The target was a bacterial XRE family transcriptional regulator.

Target sequence: MLKKSTDELMNELLKANNISDYLKENSQYMVSDEISTYLTNIIAKKGLVKSEVIKKTELSEIMGYQIFSGARRPSRDSLICICNAMGMDMEETQSMLKIAGFSALYPKIVRDSVIIKGISDGLSVPQINDALYNRGEKTLNEKSV

Starting binder sequence: SQEEFDRLVLSLAPRIVLENQYSKAGMRRALRTFRKVLRSKKVSPSVKAEIRKYIKSIEKALQ

In silico complex, binder last:
Amino acid sequence: MLKKSTDELMNELLKANNISDYLKENSQYMVSDEISTYLTNIIAKKGLVKSEVIKKTELSEIMGYQIFSGARRPSRDSLICICNAMGMDMEETQSMLKIAGFSALYPKIVRDSVIIKGISDGLSVPQINDALYNRGEKTLNEKSV
Amino acid sequence: SQEEFDRLVLSLAPRIVLENQYSKAGMRRALRTFRKVLRSKKVSPSVKAEIRKYIKSIEKALQ
């Protein structure tokens, strides 16, 4: 259960004598800060409405807001959903995966090729999920254990 | 390093807005936090300028 607010993280940062210790003690809260900052900048740049983007991802509302706030690190699949919902093309999506430290979509992997084709064709998250399901592949919104 | 510290401050700022923007009490909490940033001797002037933009936006929303 997430208990430390970002206000508390800021207050601790301002008092910290050693950034390395601060990061070590708070690493679980910092996992997604670069991702959340980048995603928030894209929302602003593209003139998107965050609530509408989150709805298009088919993620839970809580998870979507947690990812954008930096309170939750997205999985690779969740990040793909977010990129798609924000209207990012293949190049933008691959860059976002790299920034987040995930493997790029690779066309020699069958599941990835379905996702690549879906992005290239302008398919929505539900449509990509239909394509994945029809090929017996795990969908983007399927829960990980 | 000063550059790493400044980057961390700037990375947290939009998260503070997001977490607090849904109530007047939350927005006032965000203002208190941002004002602490402005009072800190550790924070560079360029970062403080960015934080002032967040403060201005929140103050406008509270009107």

All structures and outcomes below were computed, and none was verified by experiment.

In trial 1, variant p.Pro14Ala/p.Tyr22Asp was predicted to be affinity-preserving. Neither helix 1 residue Pro14 nor loop residue Tyr22 had engaged the target consistently. Ala14 reached target Lys98 and Ile99, but binder Asn20 lost its hydrogen bond to target Asp7, so gains and losses may have cancelled. The starting design remained the incumbent.

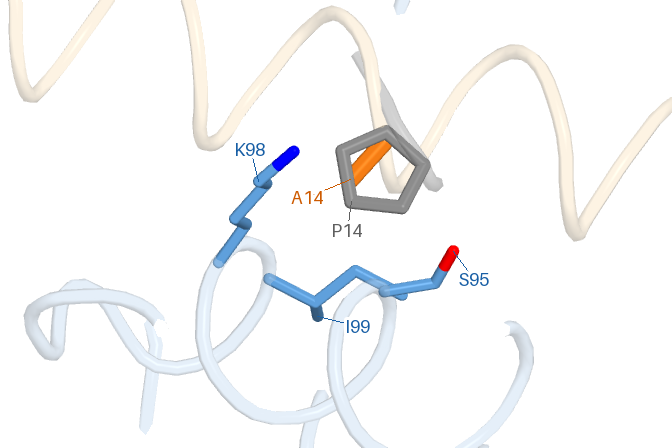
Mutation p.Pro14Ala near target Ser95, Lys98 and Ile99, with the old binder overlaid on the new pose (old side chain gray, new orange, target residues blue). In every panel, a dashed line is a polar contact in that particular model; only those that persist from model to model count as bonds in the text.

In trial 2, the p.Ala13Phe/p.Tyr22Ile variant was expected to bind less well, and could not be placed reliably on the target. Binder Ala13 had grazed target Met10, where an aromatic ring may have been too bulky.

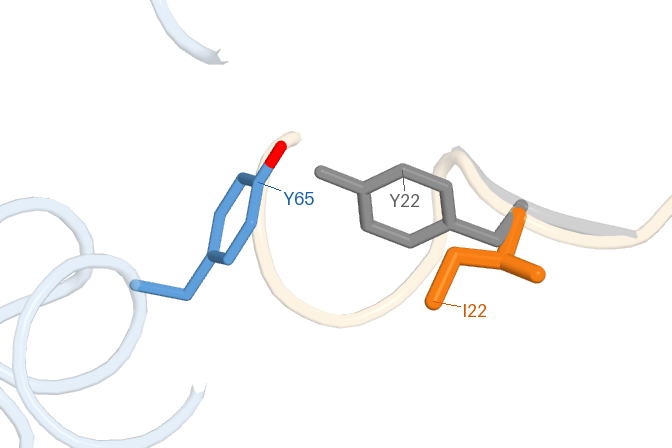
Mutation p.Tyr22Ile and target Tyr65, with the variant overlaid on the earlier pose.

Trial 3 assessed p.Leu18Ile/p.Glu19Arg, whose predicted binding was weaker than the incumbent's. Its placement was uncertain. Binder Leu18 had made no lasting contact, whereas Glu19 had hydrogen-bonded to the side chain and backbone of target Thr6, making its replacement the likelier cause.

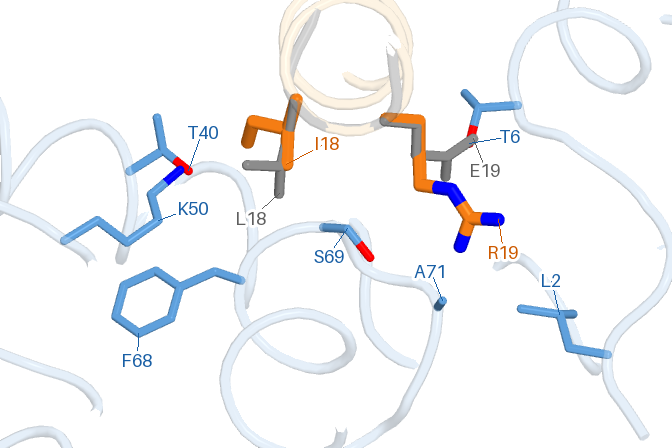
Mutations p.Leu18Ile and p.Glu19Arg overlaid on the earlier pose, with target Thr6, Thr40, Lys50 and Phe68.

In trial 4, variant p.Glu4Asp/p.Ile16Phe/p.Asn20Asp/p.Arg29Thr was predicted to be strongly affinity-lowering. No dependable binding mode emerged. Binder Ile16, Asn20 and Arg29 had all contacted target Asp7, and adding an acid while removing a base beside that carboxylate was plausibly unfavorable.

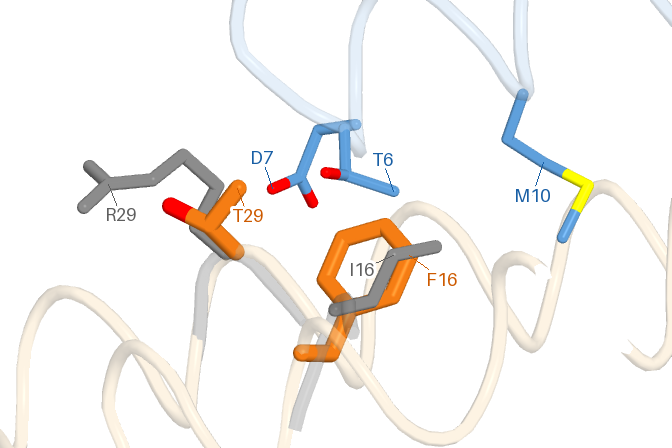
Mutations p.Ile16Phe and p.Arg29Thr overlaid on the earlier pose, with target Thr6, Asp7 and Met10.

In trial 5, the p.Glu4Pro/p.Ala13Val/p.Leu18Met/p.Glu19Lys variant bound less well in the prediction, with its position unresolved. A base again replaced the binder glutamate that had bonded to target Thr6, and proline may have disturbed helix 1 where Glu4 had met target Ile19.

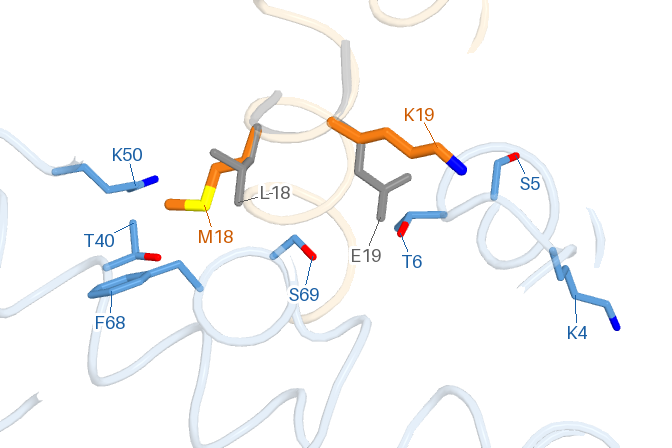
Mutations p.Leu18Met and p.Glu19Lys overlaid on the earlier pose, with target Thr6, Thr40 and Lys50.

Trial 6 assessed p.Val9Leu/p.Leu12Val/p.Arg15His/p.Val37Met, for which computed binding was far weaker and the complex poorly defined. Binder Val9, Leu12 and Val37 had surrounded target Met10, so resizing them together probably spoiled a hydrophobic fit. Binder Arg15, which had bonded to the target Tyr29 backbone, was also lost.

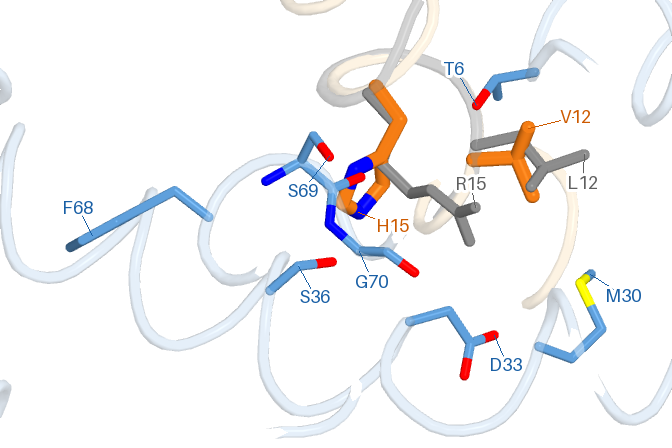
Mutations p.Arg15His and p.Leu12Val overlaid on the earlier pose, with target Thr6, Met30 and Ser36.

In trial 7, variant p.Ile16Gln/p.Glu19Tyr was predicted to lower affinity sharply, and yielded no trustworthy complex. Binder Ile16 had rested against target Thr6, Asp7 and Met10. Making it polar while removing the Glu19 carboxylate presumably undermined both packing and hydrogen bonding there.

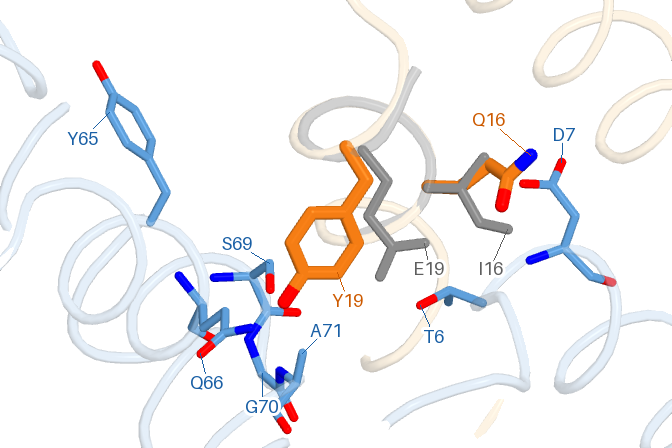
Mutations p.Glu19Tyr and p.Ile16Gln overlaid on the earlier pose, with target Thr6, Asp7 and Tyr65.

In trial 8, the p.Phe5Trp/p.Arg7Phe/p.Ala13Lys/p.Glu19Asp variant was expected to bind much worse, and its docking was uncertain. Binder Phe5 had lain against target Leu13, Leu14 and Ile19. Tryptophan may have overfilled this patch, although lysine near target Met10 was another possible cause.

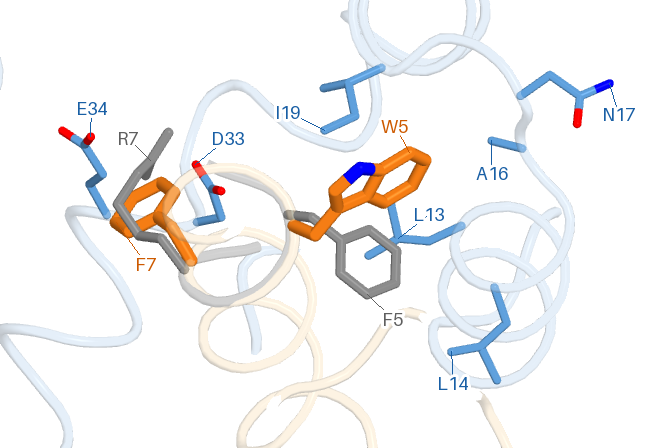
Mutations p.Phe5Trp and p.Arg7Phe overlaid on the earlier pose, with target Leu13, Leu14 and Ile19.

Trial 9 assessed p.Pro14Asp/p.Ile16Lys/p.Arg29His/p.Ala30Ser, whose modelled binding fell below the incumbent's. Binder Lys16 formed a salt bridge with target Asp7, and His29 a hydrogen bond. However, position 16 no longer covered target Thr6 and Met10, and binder Asn20 released target Asp7. The new polar contacts apparently did not compensate.

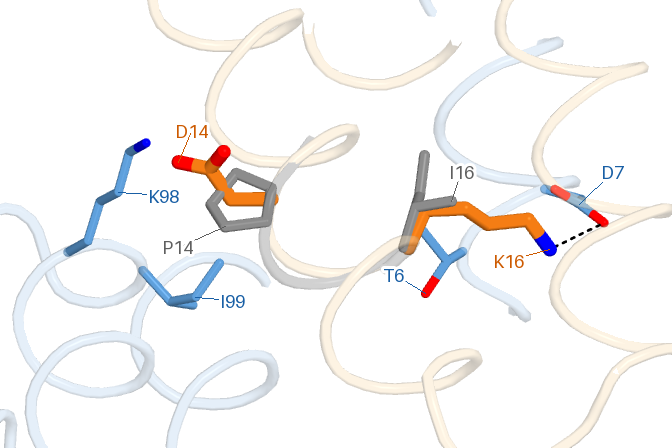
Mutations p.Ile16Lys and p.Pro14Asp near target Thr6, Asp7, Lys98 and Ile99, with the old binder overlaid on the new pose.

In trial 10, variant p.Glu4Arg/p.Pro14Ala/p.Leu18Val/p.Tyr22Asp was predicted to be affinity-enhancing, and became the incumbent. The binder repositioned, and Val18, unlike the earlier leucine, nestled among target Thr40, Ile43, Ala44 and Lys50. Binder Ala14 met target Asn41, and Val17 met target Ala44. Binder Arg4 kept the contact with target Ile19 and added a hydrogen bond to target Ser20. Since the mutations at positions 14 and 22 had together been neutral in trial 1, Arg4, Val18 or both probably made the difference.

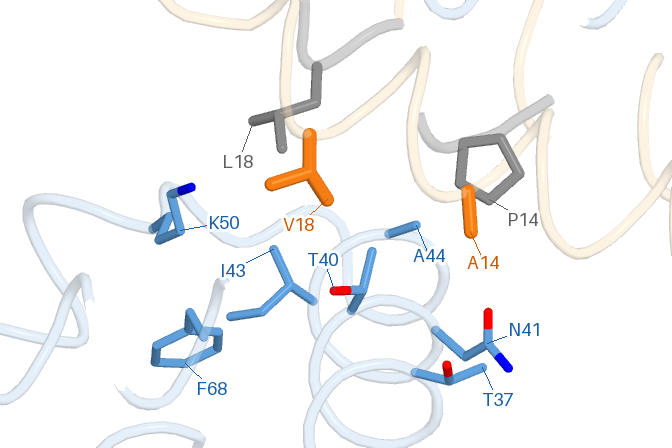
Mutations p.Leu18Val and p.Pro14Ala, with target Thr40, Asn41, Ile43, Ala44 and Lys50.

In trial 11, the p.Arg15Pro/p.Val18Ala/p.Glu19Asp/p.Asp22His variant bound far worse in the prediction. Binder Pro15 lacked the arginine's hydrogen bonds to target Thr6 and Tyr29 and probably strained helix 1, while Ala18 lost the valine's contacts. The binder moved, although Asp19 still bonded to target Thr6.

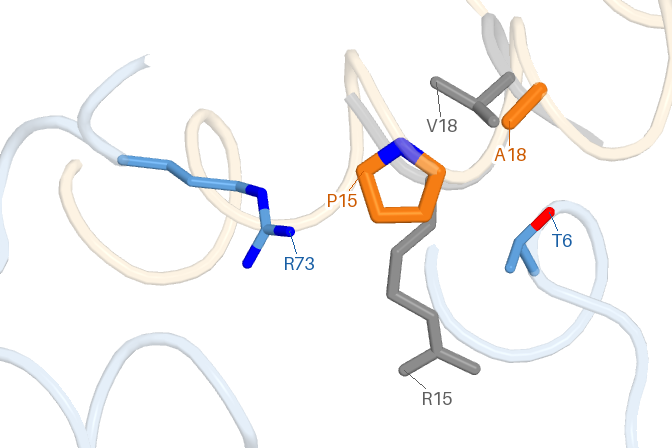
Mutations p.Arg15Pro and p.Val18Ala with target Thr6 and Arg73, the old binder being overlaid on the new pose.

Trial 12 assessed p.Arg15Leu/p.Glu19Arg, and its predicted binding was much weaker. Binder Leu15 still lay against target Thr6 but could not reproduce the arginine's hydrogen bonds, and Arg19 only brushed that threonine. This edge of the interface appeared to need well-placed polar partners.

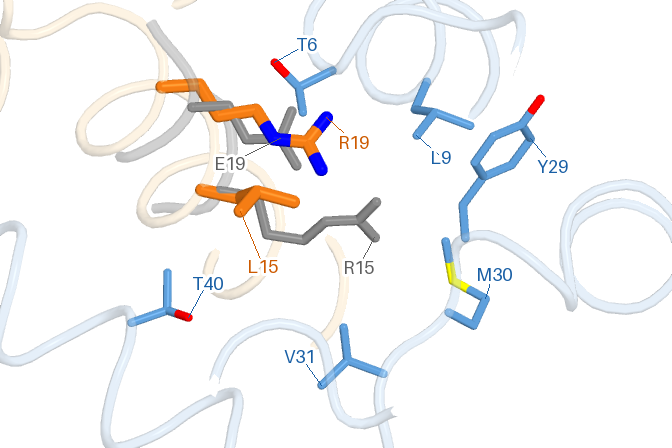
Mutations p.Arg15Leu and p.Glu19Arg, with target Thr6, Tyr29 and Met30.

In trial 13, variant p.Phe5Leu/p.Ile16Leu/p.Arg29His/p.Lys36Leu was computed to be affinity-lowering. Binder Leu5 retained the phenylalanine's partners and His29 bonded to target Asp7, but Leu16 missed target Met10. In the altered orientation, binder Val17 and Val18 also lost contacts. Shape, as well as hydrophobicity, may therefore have mattered at position 16.

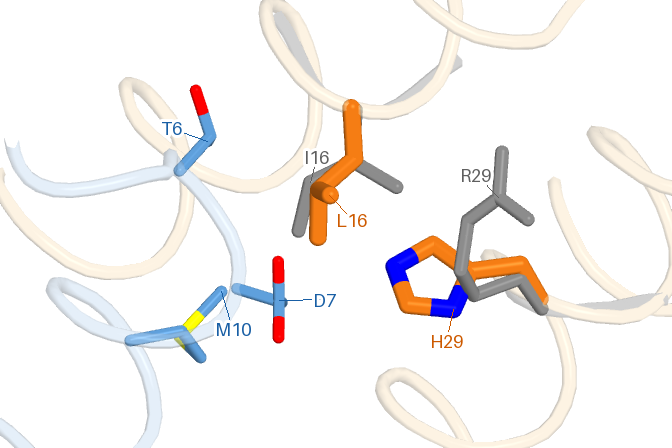
Mutations p.Ile16Leu and p.Arg29His near target Thr6, Asp7 and Met10, with the old binder overlaid on the new pose.

In trial 14, the p.Leu8Met/p.Ala14Lys/p.Ile16Thr/p.Val18Leu variant was expected to bind less well. Binder Met8 added target Met30 to its partners, target Leu13 and Leu23. Yet Lys14, Thr16 and Leu18 made only glancing contacts where their predecessors had fitted closely, which probably outweighed that gain.

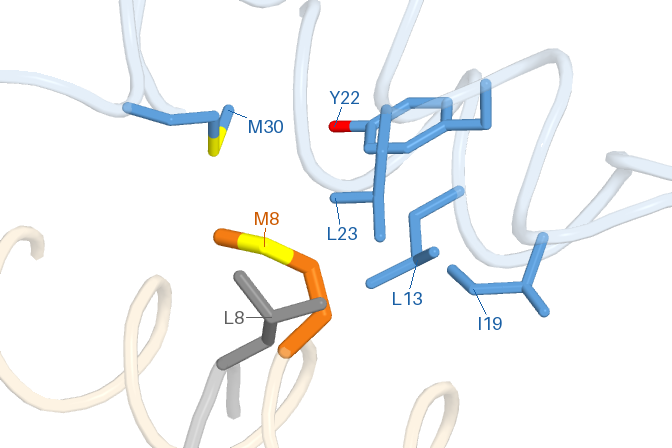
Mutation p.Leu8Met, with target Leu13, Ile19, Leu23 and Met30.

Trial 15 assessed p.Arg4Gln/p.Val37Leu, whose modelled binding was weaker. Binder Gln4 lost the hydrogen bond to target Ser20. Leu37, in helix 2, still touched target Met10 and Leu14, but its extra bulk may have displaced the binder, whose Val17 left target Ala44.

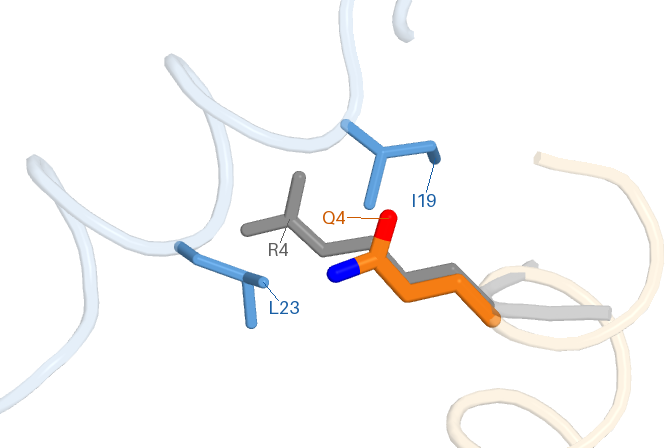
Mutation p.Arg4Gln near target Ile19 and Leu23, with the old binder overlaid on the new pose.

In trial 16, variant p.Leu12Ala/p.Ala13Ile was predicted to lower affinity greatly, and found no well-defined position. Binder Leu12 had filled the space between target Thr6, Leu9, Met10 and Leu13. Alanine probably left a cavity there, while Ile13 may have crowded target Met10.

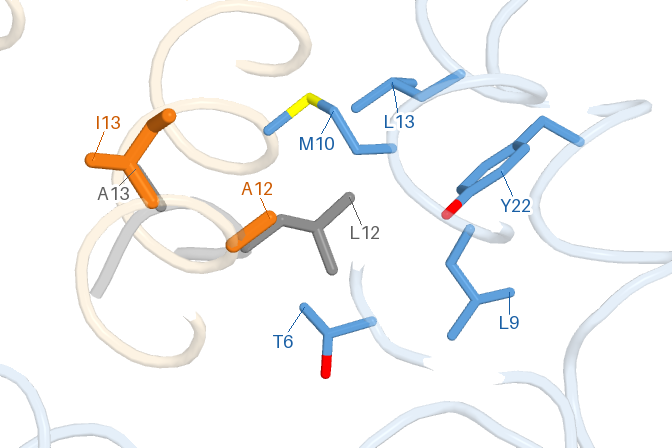
Mutations p.Leu12Ala and p.Ala13Ile, with target Thr6, Leu9, Met10 and Leu13.

In trial 17, the p.Arg4Glu/p.Val17Ile/p.Thr33Val/p.Pro45Lys variant bound less well in the prediction. Binder Val33 preserved the threonine's packing but lacked the hydroxyl that had bonded to target Asp7. Binder Glu4 lost the bond to target Ser20, and Ile17 the contact with target Ala44. Any of these losses could have contributed.

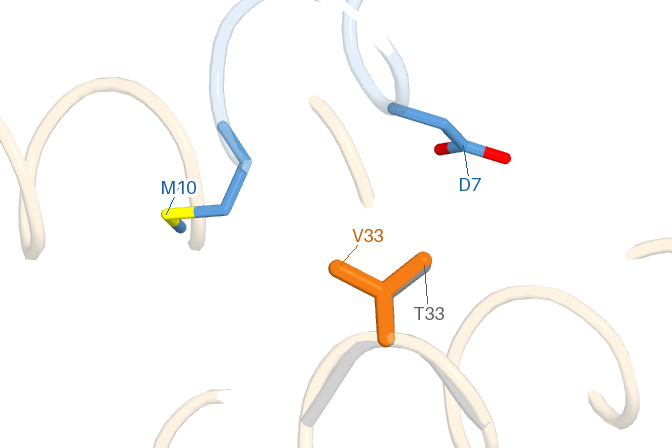
Mutation p.Thr33Val near target Asp7 and Met10, with the old binder overlaid on the new pose.

Trial 18 assessed p.Asn20Gly/p.Pro45Ala, whose predicted binding was stronger, and it became the incumbent. Binder Asn20 had by then only skimmed target Asp7, and neither Gly20 nor Ala45, in helix 3, engaged the target consistently. The contacts did not explain the gain.

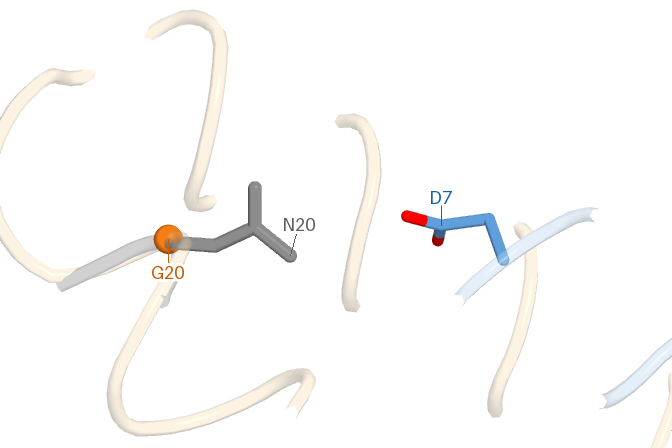
Mutation p.Asn20Gly, with target Asp7.

In trial 19, variant p.Ser11Lys/p.Ala30Ser was predicted to be affinity-enhancing, and was retained. Binder Ser11 had scarcely reached the target, whereas the longer Lys11 lay along target Thr37 and hydrogen-bonded to the target Val31 backbone. Binder Arg15 left target Thr6 to contact target Val31 and Thr40 and bond to target Ser36. Ser30, like the alanine before it, only grazed target Asp7, so Lys11 was the likelier contributor, though it was not tested alone.

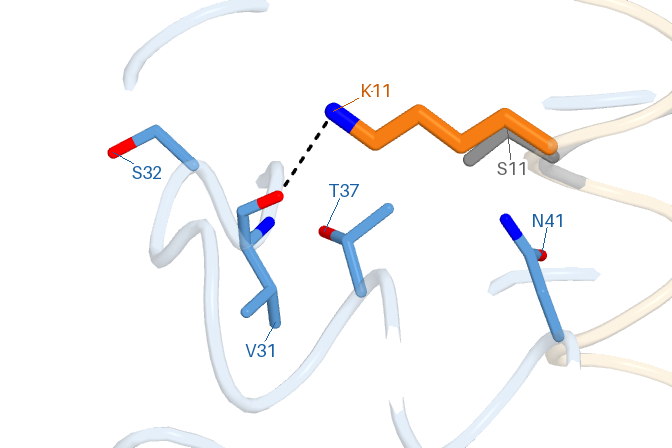
Mutation p.Ser11Lys, with target Val31, Ser32, Thr37 and Asn41.

The trial 19 variant was the best overall, with a confidently modelled interface and far better predicted binding than the starting design. It carried p.Glu4Arg, p.Ser11Lys, p.Pro14Ala, p.Leu18Val, p.Asn20Gly, p.Tyr22Asp, p.Ala30Ser and p.Pro45Ala.

Final binder sequence: SQERFDRLVLKLAARIVVEGQDSKAGMRRSLRTFRKVLRSKKVSASVKAEIRKYIKSIEKALQ

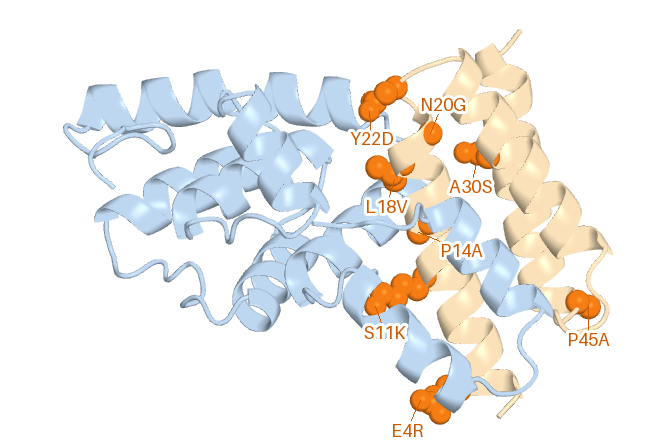
The final complex, with the target pale blue, the binder pale orange and side chains that differ from the start shown as orange spheres.

Overall, the predictions favored closely fitted hydrophobic side chains at binder Phe5, Leu8, Val9, Leu12, Ile16 and Val37, covering the surface around target Leu9, Met10, Leu13, Leu14, Ile19 and Leu23. They also favored compact residues, binder Ala14, Val17 and Val18, against the target helix spanning Thr40 to Ala44. Around these patches, long basic side chains were preferred at binder positions 4, 11 and 15, bonding respectively to target Ser20, the target Val31 backbone, and target Ser36 and Thr37. Binder Glu19 served target Thr6, while the hydroxyl of binder Thr33 and the charge of binder Arg29 complemented target Asp7.

The predictions argued against shrinking binder Leu12, enlarging Ala13 or Val37, resizing Val18, and replacing Arg15, Ile16 or Glu19. Because every trial combined mutations, these preferences remained inferences, but new polar contacts did not appear to repay lost hydrophobic fit.